Target, a Fido domain-containing protein (possibly one domain of a longer chain): MPFIFLTRPLIEQLHKMQIKRFGGSYGLRDEGSLESALARPINKARYGSDDIIELAAAYLFGLVKNHAFIDGNKRIAIVATAVFLMDNGHRIQTTDANLYSFVVAVAAGEIDEEGATHFLRDVCVPCSD
Starting binder, a nanobody of 123 residues: QVQLVESGGGLVQAGGSLRLSCAASESISRFLLMGWFRQAPGPEREFVATIIIDDSPTYYRNSVKGRFTISRDNAKNTVYLQMNNMKPEDTAVYYCAALRLRRSPDRFVSYYWGQGTQVTVSS

Predicted structure:
Amino acid sequence: MPFIFLTRPLIEQLHKMQIKRFGGSYGLRDEGSLESALARPINKARYGSDDIIELAAAYLFGLVKNHAFIDGNKRIAIVATAVFLMDNGHRIQTTDANLYSFVVAVAAGEIDEEGATHFLRDVCVPCSD
Amino acid sequence: QVQLVESGGGLVQAGGSLRLSCAASESISRFLLMGWFRQAPGPEREFVATIIIDDSPTYYRNSVKGRFTISRDNAKNTVYLQMNNMKPEDTAVYYCAALRLRRSPDRFVSYYWGQGTQVTVSS
Repeated sequence: MPFIFLTRPLIEQLHKMQIKRFGGSYGLRDEGSLESALARPINKARYGSDDIIELAAAYLFGLVKNHAFIDGNKRIAIVATAVFLMDNGHRIQTTDANLYSFVVAVAAGEIDEEGATHFLRDVCVPCSD
Repeated sequence: QVQLVESGGGLVQAGGSLRLSCAASESISRFLLMGWFRQAPGPEREFVATIIIDDSPTYYRNSVKGRFTISRDNAKNTVYLQMNNMKPEDTAVYYCAALRLRRSPDRFVSYYWGQGTQVTVSS
């Protein structure tokens, strides 16, 4: 498992920065929902996944759907996914509008985790590119 | 248009030290994070270190933890990577990177990269 995973302190700090900058209420609605969302990619890798895109989709989907924070769940999902990918040599390359529409669709239940994996595979590129 | 310019690369013997600098063309307080990445011969750029600009938590690749330190100087709009006890496997082109939150409701992040600086560690 050569992947660099996100930690809970990192995610909470990134969330605090987003609330400070863009507004909303600080804090977690459900601590267990956050821990579950952060554990899922680690568990996928433990049980054999070596696909960085699948792991990234698990982060995004879990953070959007588990709704662990009081506010800013869509934003933290995107930011955390972007950081995870960058730390593992990839970046998201798409328009802001396309990315926003995708995350809204995930939040609305219109895209499942497999669909999120397909989306990210289409829009993620190696950082060297 | 944000520009990142790395400096401080060069040749160093194993066990030696170098300090890399990354000067930003605007205030670094506008970024979410800045970091260092490196690319040896091969297709992939690997993570080295990041600093979260607010409150300054730092994050390191395991193989450099304890040897490398990332820091910042807001007055100079510069992020540093202090590299100590260097090893031949640290040889790479080192890139500075930054992640910026966008203010628009439908904009989330922008990526910025420097041109890179070569670091060579001889045994």

Residues are numbered sequentially along each chain as shown, not by an antibody numbering scheme. Each substitution is tried on the incumbent, the best design so far, and replaces it only if the prediction improves. Structures and effects alike are computed: every effect comes from a structure prediction model's score for the interface, and no experiment has confirmed any of them.

The site is mostly helical. One target helix offers Leu10, Gln13, Leu14, Met17, Lys20, Arg21 and Phe22; another offers Arg75, Ile78, Val79, Ala82, Val83 and Met86. Asp96, Leu99 and Tyr100 lie on a further helical stretch, with Arg91 and Ile92 on a strand nearby. The surface is therefore greasy in the middle, with charged residues of both signs around it.

In the starting model, the binder's CDR1 and CDR2 lie mainly along the first helix. CDR3 reaches the second helix and the area around Tyr100, while framework residues such as Phe47 and Trp113 add contacts at the edge.

## Design 1: Asp106→Asn

Asp106 is in the binder's CDR3, where it only grazes the target's Asp96 and Tyr100. Asn is close in size but carries no charge. The predicted effect is neutral, and the incumbent stays. Asn106 now rests against Tyr100, yet that closer contact brings no predicted gain. The lost negative charge had no opposite charge to pair with here, which may be why it isn't missed.

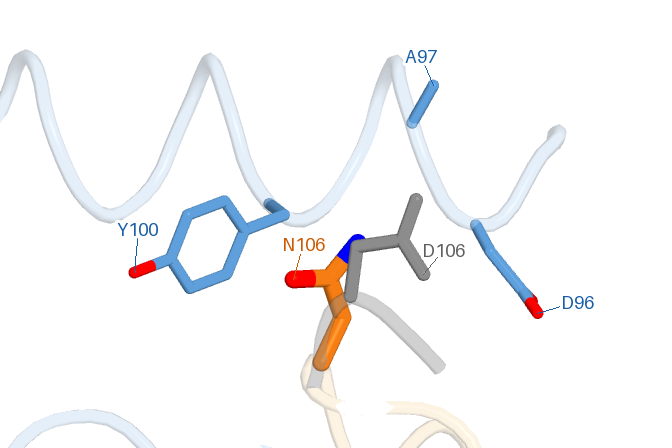
Asp106→Asn, with the old side chain in gray, the new one in orange and target residues Asp96, Ala97 and Tyr100 in blue. Throughout, dashed lines are the polar contacts of just the one model drawn; the text follows the consensus of the predictions, so the two can differ.

## Design 2: Asp55→Thr

Asp55, in CDR2, hydrogen-bonds to the target's Gln13. Thr is uncharged but can still form hydrogen bonds. The prediction barely moves: the effect is neutral, and Asp55 remains. Thr55 keeps a hydrogen bond to Gln13. Because Gln is itself uncharged, it probably has little need of a charged partner.

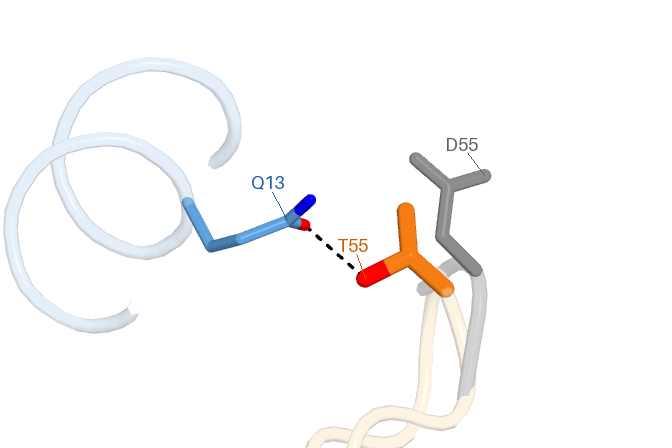
Asp55→Thr beside the target's Gln13.

## Design 3: Leu99→Tyr

Leu99 opens the binder's CDR3 contacts, lying against the target's Met86. Tyr is larger, aromatic and partly polar. The predicted effect is strongly negative, so Leu99 stays. The model no longer places the binder with any certainty, so its contacts can't be read closely. One plausible reason is that the bulkier ring doesn't fit where Leu sat.

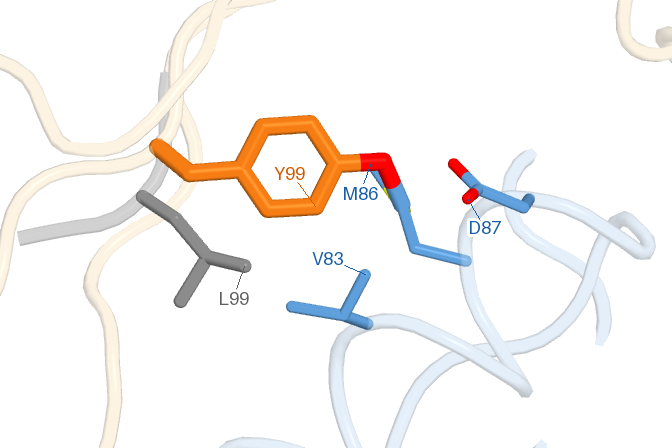
Leu99→Tyr near the target's Val83, Met86 and Asp87.

## Design 4: Arg30→Tyr

Arg30 is in CDR1. Its backbone, not its side chain, hydrogen-bonds to the target's Arg21. Tyr swaps a long charged side chain for an aromatic one. The predicted effect is neutral, and Arg30 is kept. Tyr30 merely brushes Arg21, and the backbone hydrogen bond is gone from the model. Its loss costs nothing in the prediction, so this contact seems to matter little.

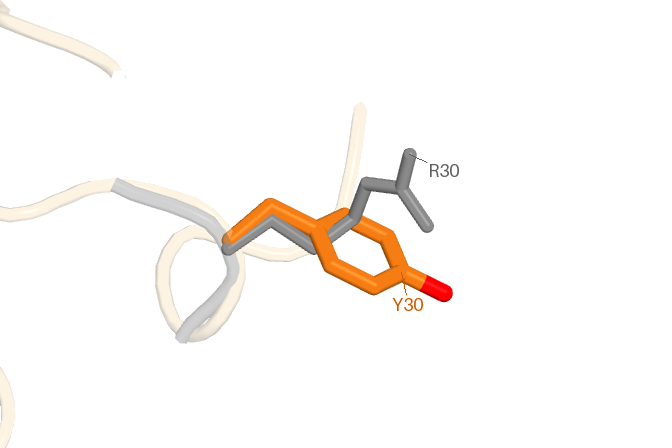
Arg30→Tyr, where no target residue is close enough to be drawn.

## Design 5: Arg107→Glu

Arg107, in CDR3, skims the target's Asp96. Glu reverses its charge, placing a negative group near another negative one. Even so, no predicted effect emerges, and the incumbent is unchanged. Glu107 touches Asp96 as lightly as Arg107 did. With so little contact either way, the charge at this position probably has little influence.

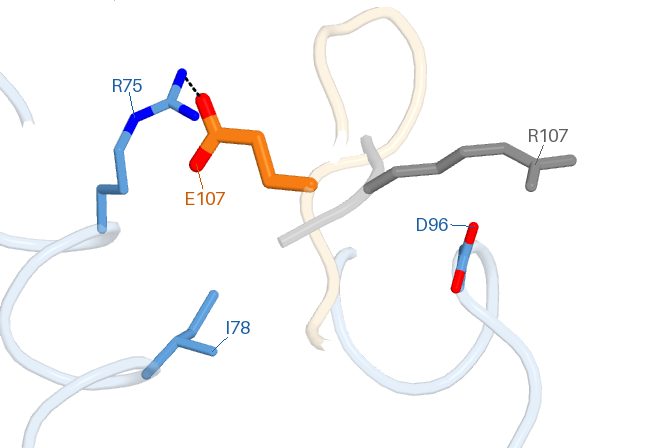
Arg107→Glu near the target's Arg75, Ile78 and Asp96.

## Design 6: Val109→Leu

Val109 sits deeper in the CDR3 contact area, lightly touching the target's Val79 and Ala82. Leu is also hydrophobic but one carbon larger. The predicted effect is strongly positive, and Leu109 is carried forward. Leu109 lies against Ile78, and its backbone hydrogen-bonds to Asp96. Nearby, the backbone of Phe108 also bonds to Asp96, and the Tyr111 side chain bonds to the backbone of Ile92. The likely reason is that the larger side chain fills more of this greasy patch.

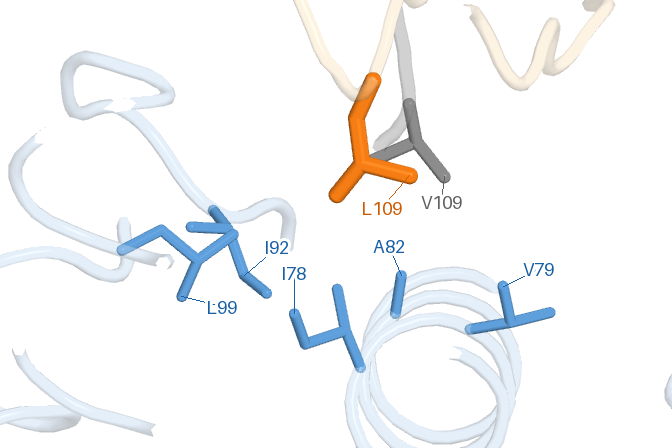
Val109→Leu among the target's Ile78, Val79, Ala82, Ile92 and Leu99.

## Design 7: Arg107→Ile

Position 107 comes up again, now alongside Leu109. In this incumbent, the backbone of Arg107 hydrogen-bonds to the target's Asp96. Ile removes the charge and offers a branched hydrophobic side chain. The predicted effect is positive, and Ile107 joins Leu109 in the new incumbent. Ile107 rests against Arg75 and Tyr100, while neighboring Phe108 gives up contacts with Arg75, Ile78 and Asp96. The gain probably reflects hydrophobic contact that neither charged residue, Arg or Glu, supplied here.

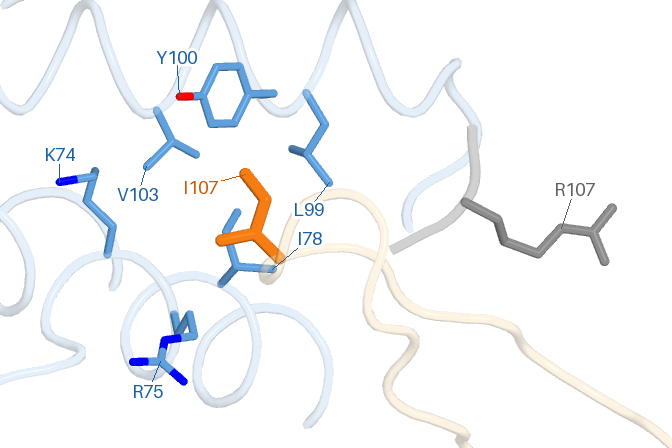
Arg107→Ile, with the old binder laid onto the new pose, near the target's Lys74, Arg75, Ile78, Leu99, Tyr100 and Val103.

## Design 8: Ile52→Leu

Ile52, in CDR2, lies against Leu10 and Met17 on the target's first helix. Leu has the same number of atoms but branches at a different point. The predicted effect is again positive, and Leu52 is carried forward with Ile107 and Leu109. Leu52 keeps both old contacts and adds Gln13 and Leu14. Arg103 loses its contacts with Phe22, apparently at no net cost. A side chain of the same size but a different shape seems to cover this hydrophobic stretch better.

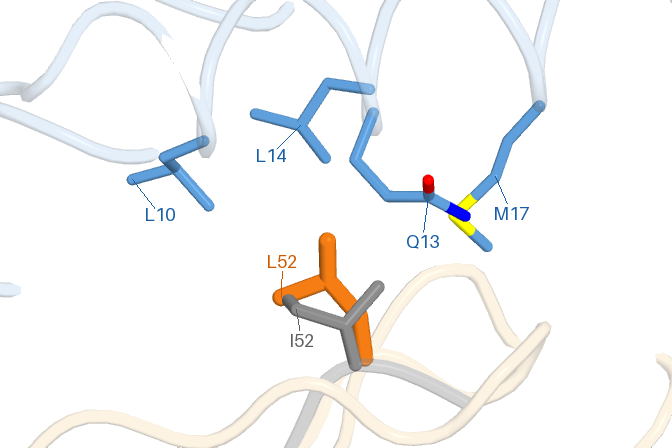
Ile52→Leu against the target's Leu10, Gln13, Leu14 and Met17.

## Design 9: Tyr111→Arg

Tyr111, near the end of CDR3, lies against the target's Met86 and Arg91, and its side chain hydrogen-bonds to the backbone of Ile92. Arg is long and positively charged. The predicted effect is strongly negative, and Tyr111 stays. Arg111 still reaches Met86 and Arg91 but lacks the bond to Ile92. Elsewhere, the binder's Tyr59 loses its contacts with Asp87. The missing hydrogen bond is a likely part of the cost.

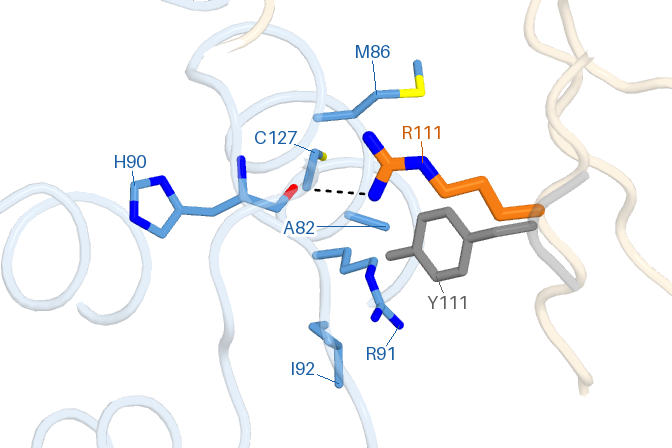
Tyr111→Arg near the target's Ala82, Met86, His90, Arg91, Ile92 and Cys127.

## Design 10: Asp55→Asn

Asp55 still hydrogen-bonds to the target's Gln13 in the incumbent. Asn keeps the size and polarity but drops the charge. The prediction registers no real effect, and Asp55 stays in place. Asn55 now only grazes Gln13. Thr kept the hydrogen bond and Asn does not, yet both come out level with Asp, so the bond itself seems to contribute little.

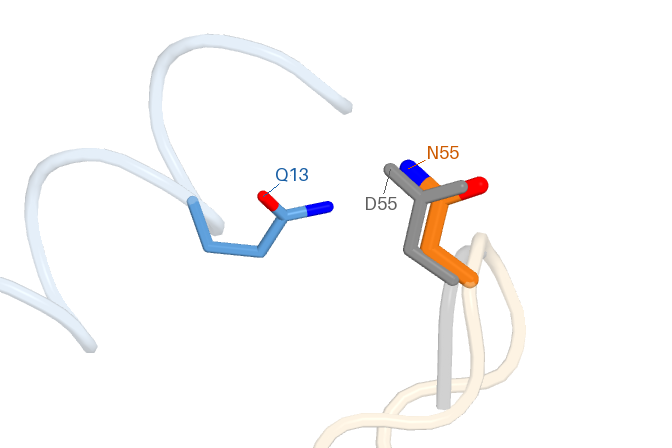
Asp55→Asn beside the target's Gln13.

## Design 11: Leu109→Thr

Leu109 lies against Ile78 and Ala82 of the target. Thr is shorter and carries a polar hydroxyl group. The predicted effect is negative, and Leu109 is retained. Thr109 still meets Ala82 but no longer reaches Ile78. Around it, Ile107 also loses Ile78, and the Tyr111 side chain bonds to the backbone of Ala82 instead of Ile92. A smaller, more polar side chain probably suits this greasy patch poorly.

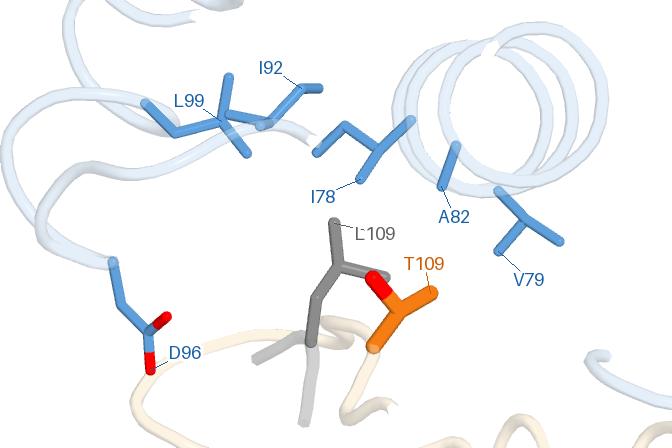
Leu109→Thr near the target's Ile78, Val79, Ala82, Ile92, Asp96 and Leu99.

## Design 12: Arg103→Gln

Arg103, in CDR3, just touches the target's Phe22. Gln is polar but uncharged. The predicted effect is neutral, and Arg103 stays. Gln103 rests more firmly against Phe22, but the closer contact earns nothing. This side chain may sit too near the margin of the interface to weigh much.

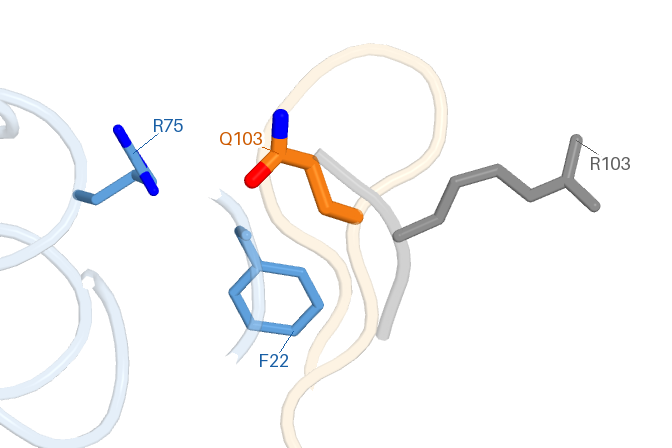
Arg103→Gln near the target's Phe22 and Arg75.

## Design 13: Thr50→Ser

Thr50, listed with CDR2, makes slight contact with the target's Asp87. Ser keeps the hydroxyl group but lacks Thr's methyl. The predicted effect is negative, and Thr50 is kept. Ser50 has no steady contact with the target, and Tyr59 loses both its hydrogen bond to Asp87 and its packing there. So small a change at position 50 hardly explains the drop by itself; the loss at Tyr59 may account for part of it.

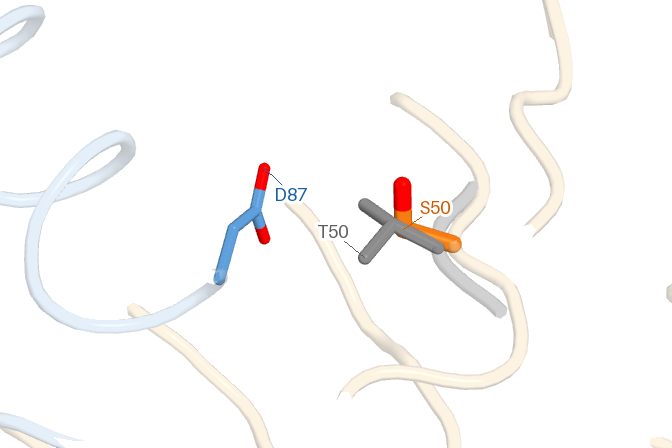
Thr50→Ser near the target's Asp87.

## Design 14: Arg30→Lys

In the current incumbent, Arg30 makes only passing contact with the target's Arg21. Lys preserves the positive charge on a different side chain. The predicted effect is neutral, and Arg30 remains. The backbone of Lys30 hydrogen-bonds to Arg21, but the prediction doesn't reward it. Tyr lost that same bond without penalty, which fits a position of little consequence.

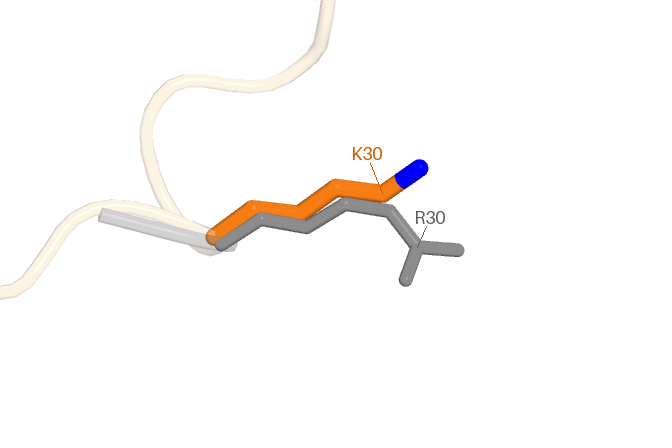
Arg30→Lys, where no target residue is close enough to be drawn.

## Design 15: Tyr111→Leu

Tyr111 is tested again, with the same contacts to Met86 and Arg91 and the same side-chain bond to the backbone of Ile92. Leu is hydrophobic and uncharged, but it has neither ring nor hydroxyl group. The predicted effect is strongly negative, and Tyr111 stays. Leu111 still touches Met86 and Arg91 but can't make the hydrogen bond. Tyr59 again loses Asp87. Since Arg and Leu differ so much, what they share, the loss of Tyr's bond to Ile92, is the likelier explanation.

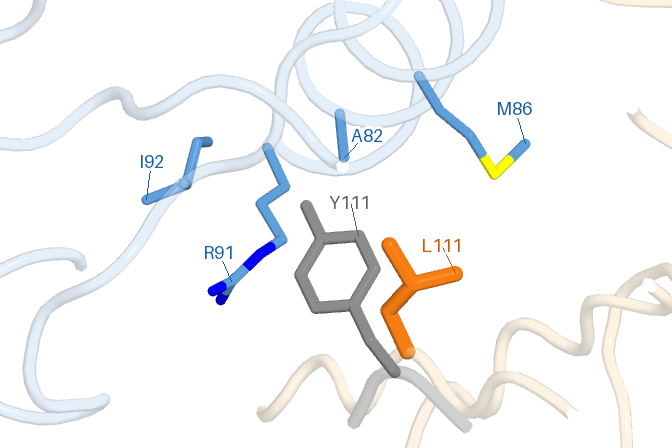
Tyr111→Leu near the target's Ala82, Met86, Arg91 and Ile92.

## Design 16: Phe31→Tyr

Phe31, in CDR1, hydrogen-bonds to the target's Arg21 through its backbone. Tyr keeps the aromatic ring and adds a hydroxyl group. The predicted effect is neutral, and Phe31 is kept. The backbone bond to Arg21 survives, as might be expected when only the side chain changes, and the hydroxyl adds no contact.

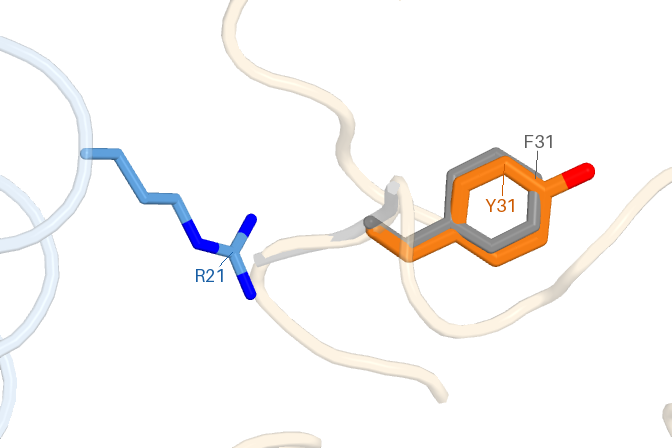
Phe31→Tyr near the target's Arg21.

## Design 17: Arg103→Val

Arg103 still has only its light touch on the target's Phe22. Val is shorter, uncharged and hydrophobic. Once more there is no meaningful predicted effect, and Arg103 remains. Val103 lies against Phe22 and Arg75, and Ile107 picks up Tyr100. Like Gln, Val gains contact without gaining in the prediction, so neither charge nor greasiness seems decisive here.

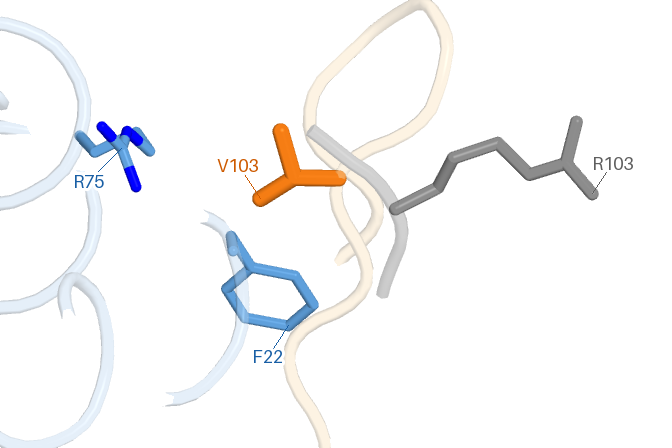
Arg103→Val near the target's Phe22 and Arg75.

## Design 18: Asp54→Leu

Asp54, in CDR2, forms a salt bridge with the target's Arg21. It also lies against Met17, and its backbone hydrogen-bonds to Gln13. Leu is similar in size but hydrophobic and uncharged. The predicted effect is strongly negative, and Asp54 stays. Leu54 rests against Met17 and Lys20, but the salt bridge and backbone bond are gone, and Tyr59 loses Asp87. The likely main cost is losing a negative charge beside the positive Arg21 and Lys20.

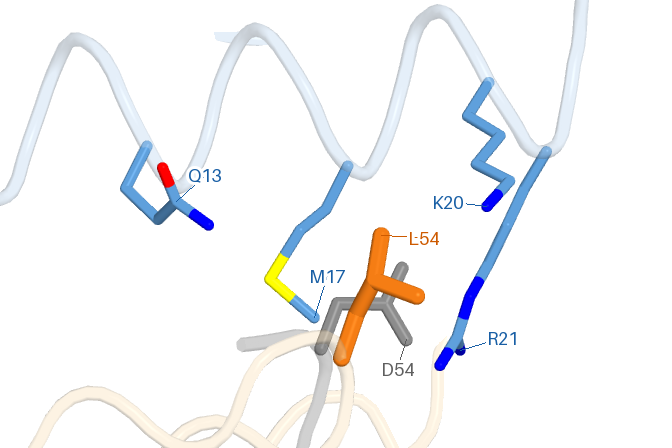
Asp54→Leu near the target's Gln13, Met17, Lys20 and Arg21.

## The best design

The best design carries Ile52→Leu + Arg107→Ile + Val109→Leu, and its predicted improvement over the starting binder is large.

Final binder: QVQLVESGGGLVQAGGSLRLSCAASESISRFLLMGWFRQAPGPEREFVATILIDDSPTYYRNSVKGRFTISRDNAKNTVYLQMNNMKPEDTAVYYCAALRLRRSPDIFLSYYWGQGTQVTVSS

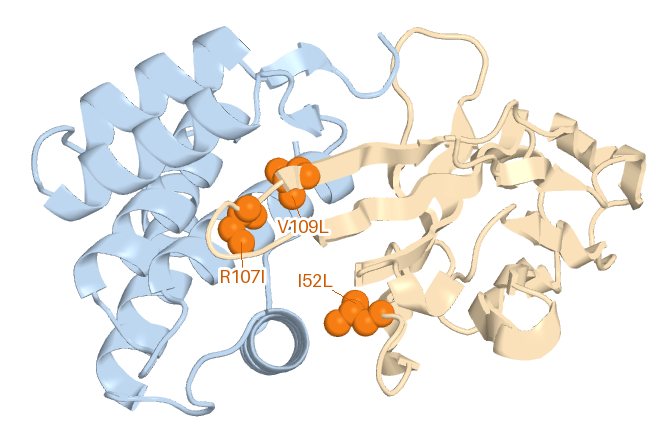
The whole final complex, with the target in pale blue, the binder in pale orange and the side chains that differ from the start as orange spheres.

## What this target wants from a binder

The predictions favor hydrophobic side chains of the right shape over the target's greasy helices. At position 109, Leu is preferred to the smaller Val and the more polar Thr. At 52, Leu is preferred to Ile. At 107, Ile improves on Arg, while Glu, tried before Leu109 was in place, merely matched it.

Two positions seem to need particular chemistry. Position 54 favors a negative charge facing Arg21 and Lys20, though Leu is the only alternative tried. Position 111 favors Tyr, whose side chain can both lie against Met86 and Arg91 and hydrogen-bond to the backbone of Ile92; Arg and Leu keep the first role but lose the second.

Leu99 is best left alone, at least where Tyr is the alternative, and so is Thr50, even against Ser. Tyr59's contacts with Asp87 also look worth protecting: they vanish in four of the designs with negative effects, although other changes accompany the loss each time.

Positions 30, 31, 55, 103 and 106 tolerate every substitution tried. Several of those add or remove a contact with no predicted consequence, so a new contact at the margin is weak evidence of a better binder. The predictions favor filling the hydrophobic center, keeping Asp54 and Tyr111, and avoiding polar or undersized side chains at position 109.